Side-chain preferences of a nanobody against a pentatricopeptide repeat protein

A valine near the end of a helix marks the centre of the site considered here, on a pentatricopeptide repeat-containing protein from Pentapetalae. To one side of it lies a loop bearing charged residues, and to the other a largely hydrophobic helical surface. The binder is a nanobody (VHH), altered in steps that are each made on, and compared with, the best design so far. All structures and effects on binding are computed rather than measured, and they may be mistaken.

Target sequence: MVMKGLVPSVVTYNLLINGWCKNGDVDKAVTCLSRIVGEAREPNVITYTMLIGGLCNAGRIDDALMIWNNMAKIGCAPNRITFNTLVTGLCKCGRTAEAVVYLREMEEKGMKPEIPVYSAVMCALISKLNLPNAT

Starting nanobody: QVQLQESGGGLVQAGGSLRLSCAASGRTFSNYRMGWFRQAPGTEREFVAAILWSNGNTYYADSVKGRFTISIDKAKNTVYLQMNSLKPEDTAVYYCAANRLNSRYALYDYWGQGTQVTVSS

Computed backbone of the complex, before any changes:
């Protein structure tokens, strides 16, 4: 419970969001987001990256993409961690073709993907090749 | 269906003042956060100010704090941005945006077309 005279900062809400996302309680993390904006404060790239990660881990990838698209609209540029989080999430959900698109966007923006991100995409692509159409 | 239309942009000399208006229509805004954003050519869009429709609570970017005032006229369904002590770096297209507080993920889902503000030195 937060008393009106003791409203937490965006940094404090980000710590709570991280905790909820790590516990798999994405809906509680969304409640924290709603409190940030309901107190007329602006979430930052850290806020959105953690939510994208939590949503991906919960299998709610379309919701993560909705947040991603809103970041573009408000000029909250994704950073390397944001891209890594989305690409990895897409691979985990079997949406590997989309992951490749975002990986290339990351490279076009001058952000060299880290080896674990490349590995996740390559492993996902290889998995699809090892499941050929049986006819 | 929410519609936002900005007006009041124009050319003004440094040190001058300008008031932007954002006419909002299409529903009741009592549970909305209204915001102003701006984008100069070749830059990322940036947050300027926000106001909660219900209680009038406001938040400002550090770069405009003390110079800009966001306000609402509930009877006209209009959000204002009063811009004082304008500087050439305030030159940008200014966008009005709206966020329904109870929406999933609390995103700015509604945007105006923008109004140009040019501050000459």
């Amino acid at each position: 419970m937060v008393m009106k005279g003791l409203v937490p900062s965006v940094v404090t809400y980000n710590l709570l969001i991280n905790g909820w996302c790590k516990n798999g309680d994405v809906d509680k993390a969304v409640t924290c987001l709603s409190r940030i904006v309901g107190e007329a404060r602006e979430p930052n790239v850290i806020t959105y990256t953690m939510l994208i990660g939590g949503l991906c881990n919960a299998g709610r990838i379309d919701d993560a993409l909705m947040i991603w698209n809103n970041m573009a609209k408000i000029g909250c540029a994704p950073n390397r961690i944001t891209f890594n989080t989305l690409v990895t999430g897409l691979c985990k959900c079997g949406r590997t073709a989309e992951a490749v698109v975002y990986l290339r966007e990351m490279e076009e923006k001058g952000m060299k993907p880290e080896i674990p991100v490349y590995s996740a995409v390559m492993c996902a692509l290889i998995s699809k090749l090892n499941l050929p159409n049986a006819t | 269906q929410v519609q936002l239309q900005e007006s009041g942009g124009g050319l003004v000399q440094a040190g001058g003042s300008l008031r932007l208006s954002c006419a909002a229509s299409g529903r009741t805004f009592s549970n909305y956060r209204m915001g102003w954003f701006r984008q100069a050519p070749g830059t990322e869009r940036e947050f300027v100010a926000a106001i909660l429709w219900s209680n009038g609570n406001t938040y400002y970017a550090d770069s405009v704090k003390g110079r800009f005032t966001i306000s609402i006229d509930k009877a006209k369904n209009t959000v204002y941005l009063q811009m004082n002590s304008l500087k050439p770096e305030d030159t940008a297209v200014y966008y009005c945006a709206a966020n329904r507080l109870n929406s999933r993920y609390a995103l700015y889902d509604y945007w105006g077309q923008g109004t140009q503000v040019t501050v000459s030195s």

Residues are numbered sequentially along each chain, not by an antibody scheme. In the starting model, the central valine, target Val37, meets binder Arg33 from CDR1 and Leu101 and Ala106 from CDR3. CDR2 lies against the target loop from Ala40 to Glu42, CDR3 extends along the helix carrying Asp63, Met66, Ile67 and Asn70, and framework residues cover target Lys73 and Ile74.

1. The first step changes binder arginine 104 to phenylalanine. This CDR3 arginine forms a salt bridge with target Asp63 while lying close to the like charge of target Arg60. Predicted affinity decreases sharply, and the starting design is retained. The phenylalanine rests against target Val30 and Arg60. It removes the repulsion along with the salt bridge, and the result suggests that a rigid, nonpolar ring is poorly suited to this charged edge of the site.

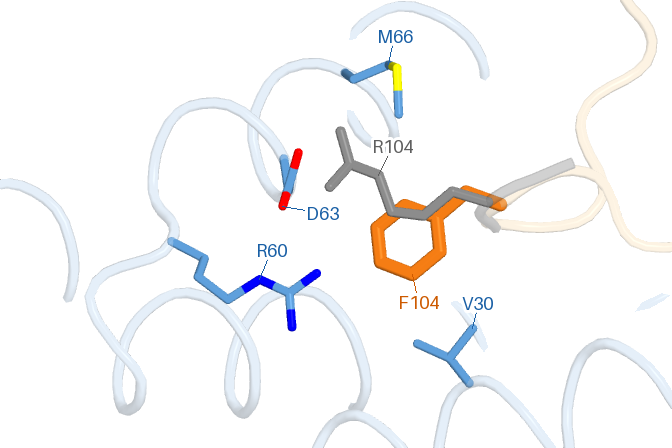
Arginine 104 to phenylalanine, with the old side chain in gray, the new one in orange, and target Val30, Arg60, Asp63 and Met66 in blue. Dashes in these pictures mark polar contacts in a single prediction; the text goes by what most predictions agree on, which may be fewer bonds.

2. Two binder substitutions come together: asparagine 57 to arginine in CDR2 and alanine 106 to proline in CDR3. The asparagine only grazes target Ala40, while the alanine sits on target Leu33 and Val37. The modelled interaction gets stronger, and both are carried forward. Arg57 donates a hydrogen bond to the backbone of target Glu39, and Pro106 adds target Ser34 to the alanine's contacts. Proline may also stiffen the loop, but this step cannot apportion the gain. Binder Arg104 loses its salt bridge here, so the loss of that bridge probably does not fully explain step 1.

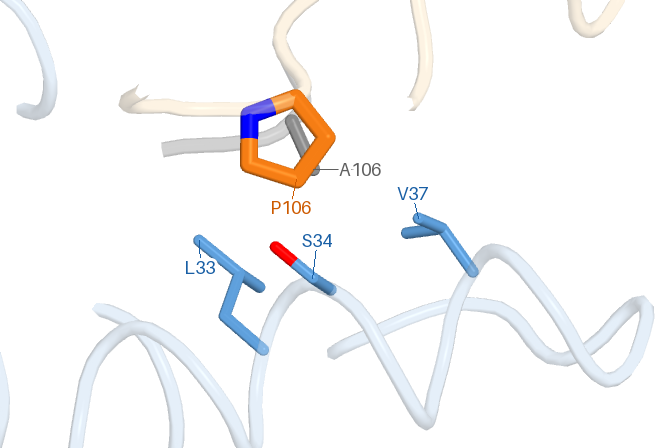
Alanine 106 to proline, beside target Leu33, Ser34 and Val37.

3. Changing binder proline 106 to leucine replaces the ring that lies on target Leu33, Ser34 and Val37. Computed binding goes down, so the proline stays. Leucine touches the same residues, and the contacts therefore do not explain the loss. Its greater bulk or a less constrained backbone may be responsible.

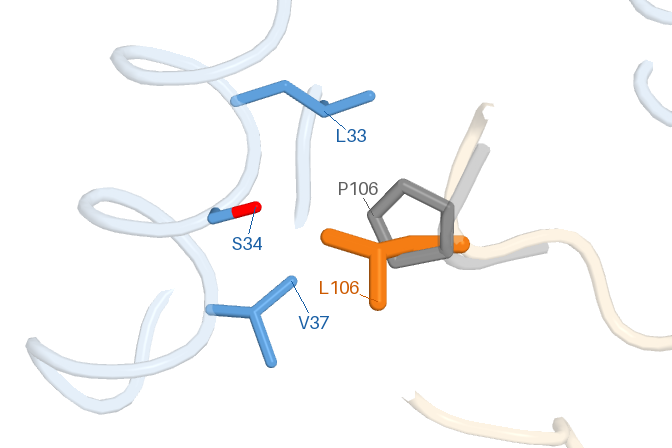
Proline 106 to leucine, with target Leu33, Ser34 and Val37.

4. Binder leucine 101 to glycine removes a CDR3 side chain that rests on target Val37. This is predicted to impair binding severely, and leucine is kept. The variant cannot be placed on the target with confidence. Glycine presumably leaves the valine less well covered and makes the loop more flexible.

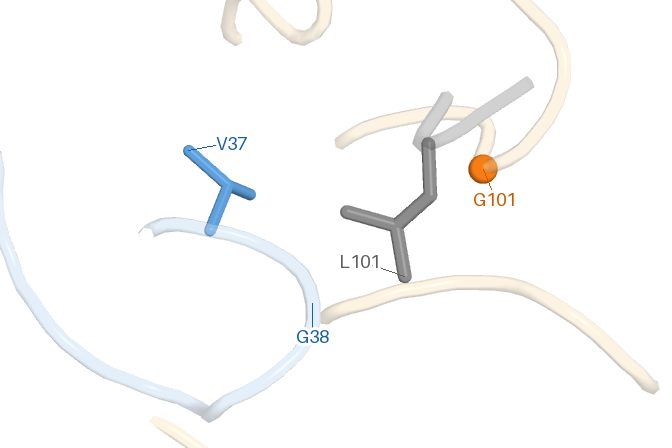
Leucine 101 to glycine, near target Val37 and Gly38.

5. The next substitution is binder tyrosine 105 to arginine, also in CDR3. The tyrosine lies among target Val30, Leu55, Asp63, Met66 and Ile67, and forms hydrogen bonds with Arg60 and Asp63. The modelled interaction gets much weaker, and the change is discarded. No reliable pose emerges. Although arginine could in principle pair with Asp63, it would probably bring a positive charge into a mostly hydrophobic pocket beside Arg60.

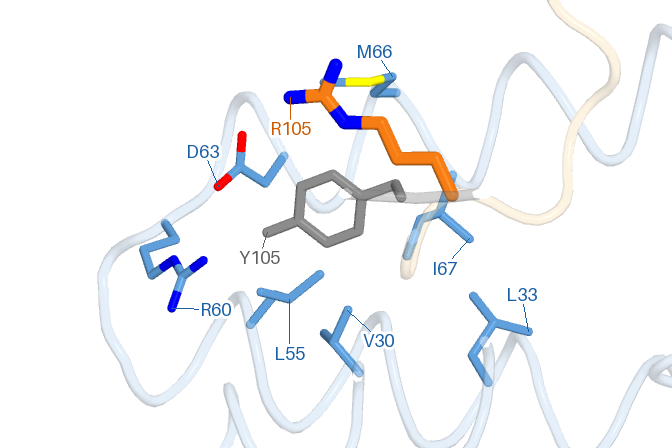
Tyrosine 105 to arginine, laid onto the earlier pose among target Val30, Leu55, Arg60, Asp63, Met66 and Ile67.

6. In CDR2, binder tyrosine 59 to phenylalanine takes the hydroxyl from a ring that contacts target Glu42. Predicted affinity is essentially unchanged, and the best design so far keeps its tyrosine. Phenylalanine still meets Glu42 and also touches target Ala40, which suggests that the hydroxyl contributes little.

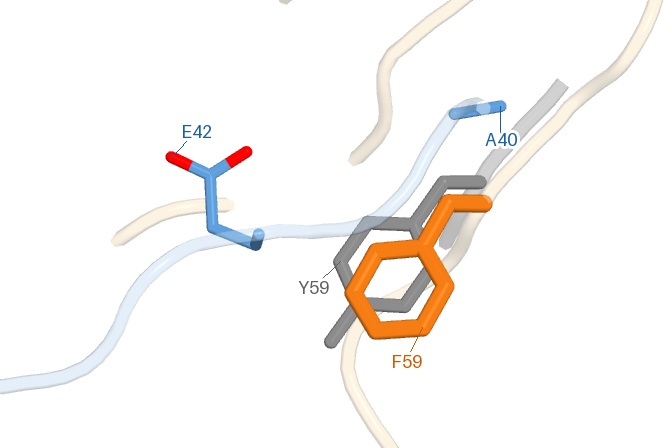
Tyrosine 59 to phenylalanine, beside target Ala40 and Glu42.

7. Binder arginine 33 to valine alters the CDR1 residue that leans on target Val37 and forms a salt bridge with target Glu42. Computed binding goes down steeply, so arginine remains. The model finds no dependable arrangement for the complex. A short, neutral side chain can make no salt bridge and probably cannot reach across from the target's helix to its loop.

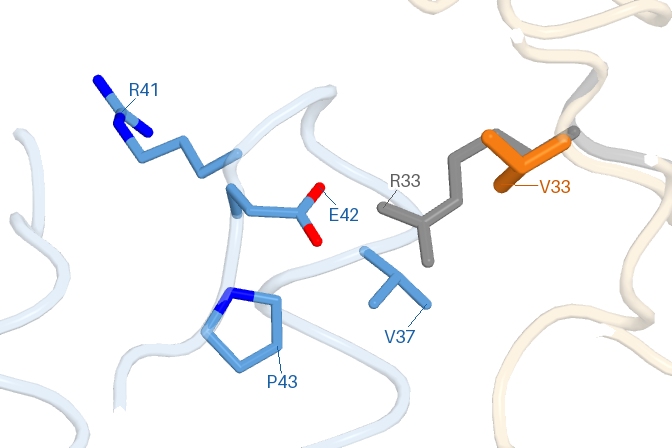
Arginine 33 to valine, laid onto the earlier pose with target Val37, Arg41, Glu42 and Pro43.

8. Binder arginine 57 to serine shortens the side chain that hydrogen-bonds to the backbone of target Glu39. The modelled interaction stays about as strong, and Arg57 is left in place. Serine makes only marginal contact with target Ala40. The hydrogen bond thus appears dispensable, which points to Pro106 as the likelier source of the gain in step 2.

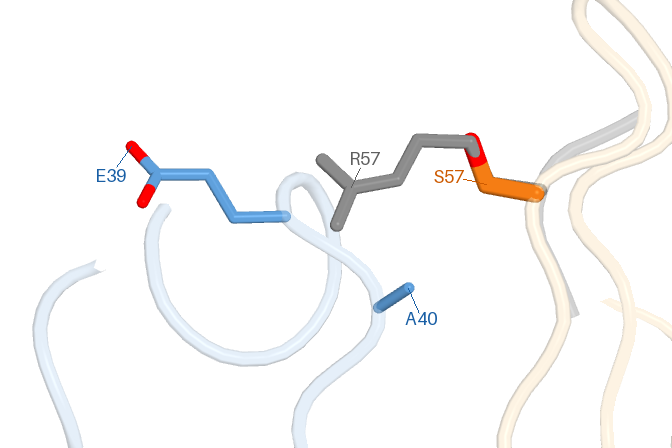
Arginine 57 to serine, near target Glu39 and Ala40.

9. This step combines proline 106 to serine with tyrosine 108 to valine, both in the binder's CDR3. The proline covers target Leu33, Ser34 and Val37, while the tyrosine lies on target Ile74 and makes a backbone hydrogen bond with target Asn70. Predicted affinity decreases greatly, and neither substitution is adopted. The resulting pose is too uncertain to interpret. Both changes reduce the nonpolar surface offered to the target, and either or both could be responsible.

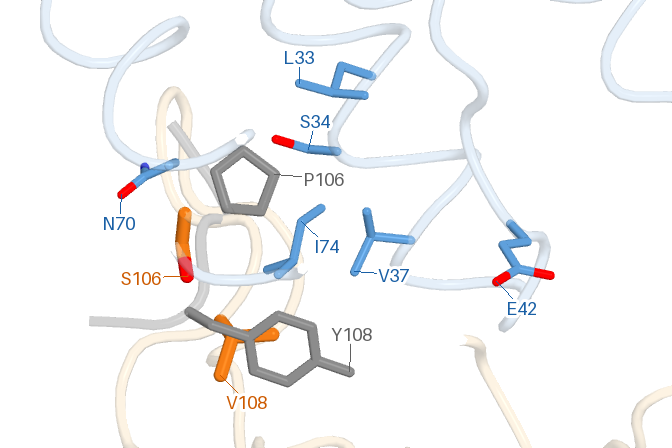
Proline 106 to serine and tyrosine 108 to valine, with target Leu33, Ser34, Val37, Asn70 and Ile74.

10. Binder leucine 101 to asparagine exchanges the side chain on target Val37 for a polar one of similar size. The modelled interaction becomes far weaker, and leucine again stays. As with glycine, there is no trustworthy pose. Together, the two variants suggest that this position needs hydrophobic character as well as volume.

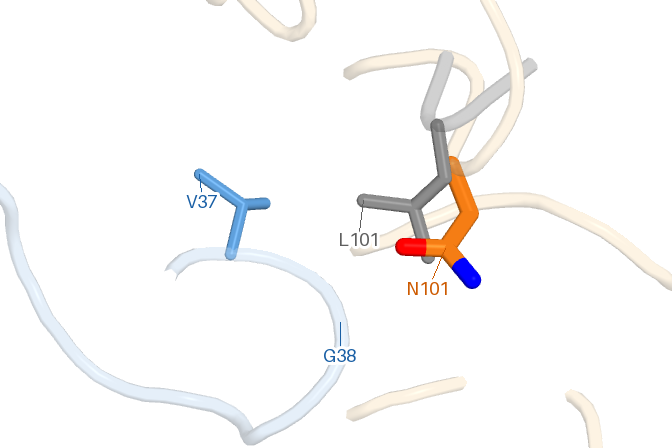
Leucine 101 to asparagine, near target Val37 and Gly38.

11. Binder tyrosine 59 to tryptophan is paired with leucine 107 to glycine. The tyrosine contacts target Glu42, and the CDR3 leucine lies along target Met66, Ile67 and Asn70. The pair is predicted to impair binding heavily and is set aside. The nanobody's placement becomes uncertain. Losing the leucine's cover of the helix is a plausible cause, although crowding by the larger tryptophan cannot be excluded.

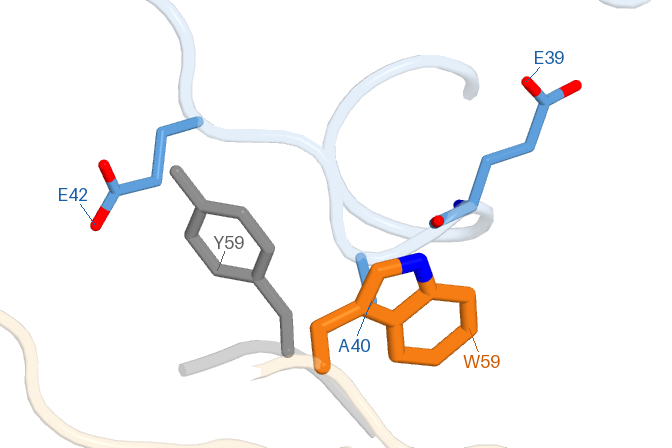
Tyrosine 59 to tryptophan, beside target Glu39, Ala40 and Glu42.

12. Binder tyrosine 105 to leucine replaces the ring that sits among target Val30, Leu55, Met66 and Ile67 and hydrogen-bonds to Arg60 and Asp63. Computed binding goes up, making this the best design so far. Leucine contacts target Val30, Asp63, Met66 and Ile67, without those hydrogen bonds. Elsewhere, binder Arg104 recovers its salt bridge with target Asp63, and binder Arg33 regains a hydrogen bond to the backbone of target Arg41. Nonpolar packing seems to be what this pocket chiefly requires, and the smaller side chain may let its neighbours settle more favourably.

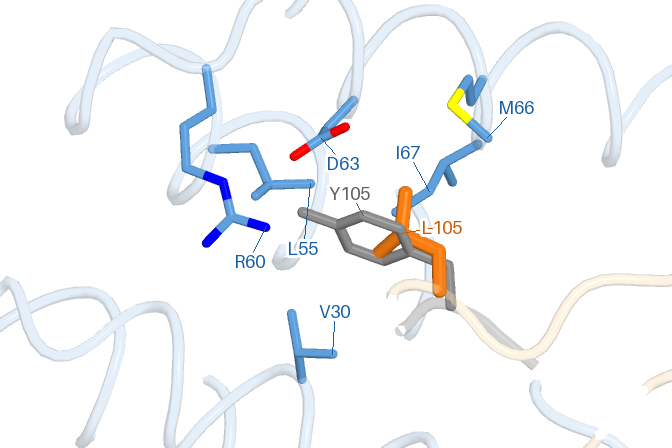
Tyrosine 105 to leucine, among target Val30, Leu55, Arg60, Asp63, Met66 and Ile67.

13. Near the start of CDR3, binder asparagine 99 to leucine changes a residue that just brushes target Val37. Predicted affinity increases, and the substitution is carried forward. Leucine now packs against Val37. Binder Arg33 gains a hydrogen bond to that valine's backbone and binder Arg57 meets target Ala40, while binder Leu105 loses touch with target Ile67. The likely benefit is a more complete hydrophobic enclosure of the valine.

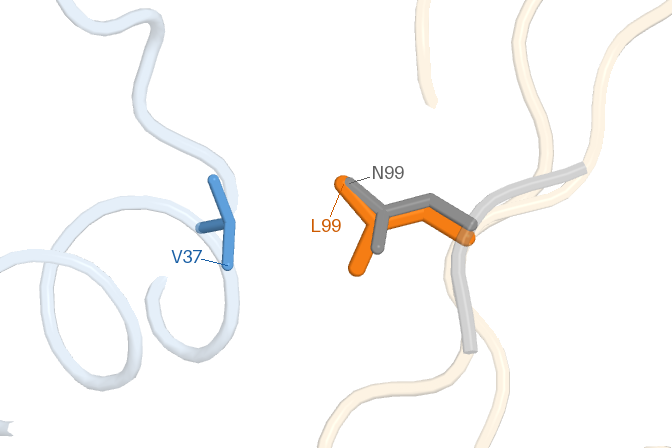
Asparagine 99 to leucine, beside target Val37.

14. Binder leucine 101 to phenylalanine is made together with proline 106 to lysine. The leucine touches target Val37 and Gly38, and the proline target Leu33, Ser34 and Val37. Computed binding goes down by a wide margin, and both changes are dropped. The pose shifts, taking Phe101 to target Leu33, Asn70 and Ile74 and leaving Lys106 in faint contact with target Met66. Binder Asp109 gains a salt bridge with target Lys73, but target Val37 loses its packing with Leu99 and its hydrogen bond from Arg33, and binder Phe37 leaves target Ile74. One or both larger side chains probably do not fit around the valine.

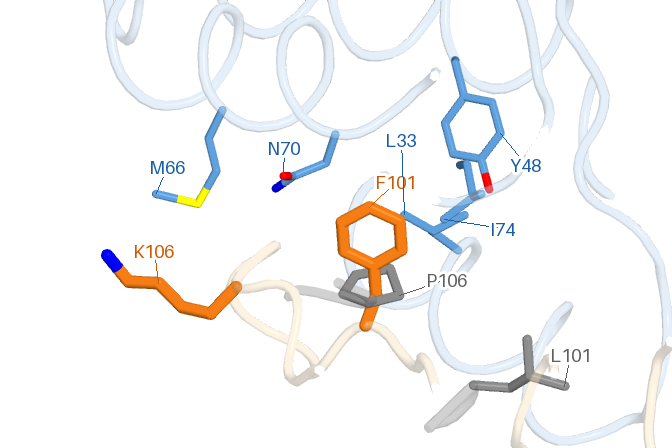
Leucine 101 to phenylalanine and proline 106 to lysine, with the old binder laid onto the new pose near target Leu33, Met66, Asn70 and Ile74.

15. Binder leucine 99 to isoleucine accompanies tyrosine 108 to serine. The leucine rests on target Val37, and the tyrosine on target Ile74, with its backbone hydrogen bond to target Asn70. The modelled interaction gets much weaker, so neither is kept. No pose is predicted with confidence. Both steps that shrink Tyr108 fare badly, which hints that its ring matters, but neither isolates it, and isoleucine's branching near the backbone may also be unfavourable.

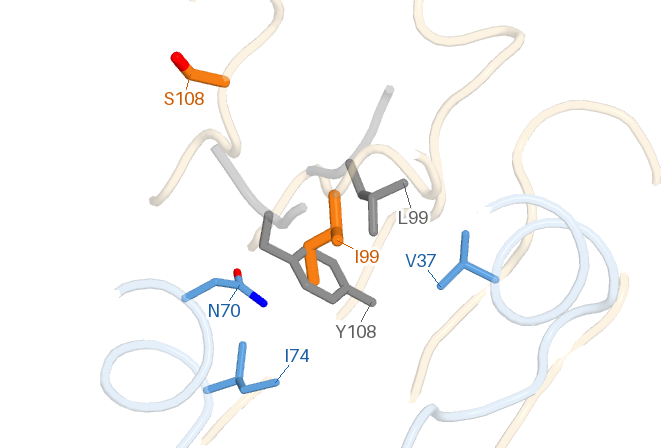
Leucine 99 to isoleucine and tyrosine 108 to serine, laid onto the earlier pose with target Val37, Asn70 and Ile74.

The best design overall comes from step 13 and carries asparagine 57 to arginine, asparagine 99 to leucine, tyrosine 105 to leucine and alanine 106 to proline. Its predicted binding is far stronger than that of the starting nanobody, and its interface is modelled with confidence.

Final nanobody: QVQLQESGGGLVQAGGSLRLSCAASGRTFSNYRMGWFRQAPGTEREFVAAILWSNGRTYYADSVKGRFTISIDKAKNTVYLQMNSLKPEDTAVYYCAALRLNSRLPLYDYWGQGTQVTVSS

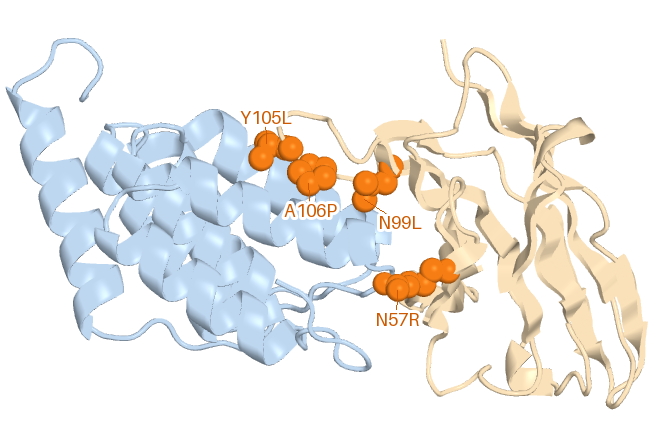
The whole final complex, with the target in pale blue, the binder in pale orange and the side chains that differ from the start as orange spheres.

The predictions favour a binder that surrounds target Val37 with nonpolar side chains of moderate size: leucines at 99 and 101 and a compact proline at 106. They prefer leucine to tyrosine at 105, against target Val30 and Met66. At the charged margins they favour binder Arg33, paired with target Glu42, and binder Arg104, near target Asp63. Binder Leu107 and Tyr108 are best retained along the helix from target Met66 to Ile74, although that evidence comes only from paired substitutions. CDR2 appears more tolerant, accepting arginine or serine at 57 and tyrosine or phenylalanine at 59. The predictions argue against glycine or a polar residue at 101, a positive charge at 105, nonpolar replacements for Arg33 or Arg104, and added bulk at 106.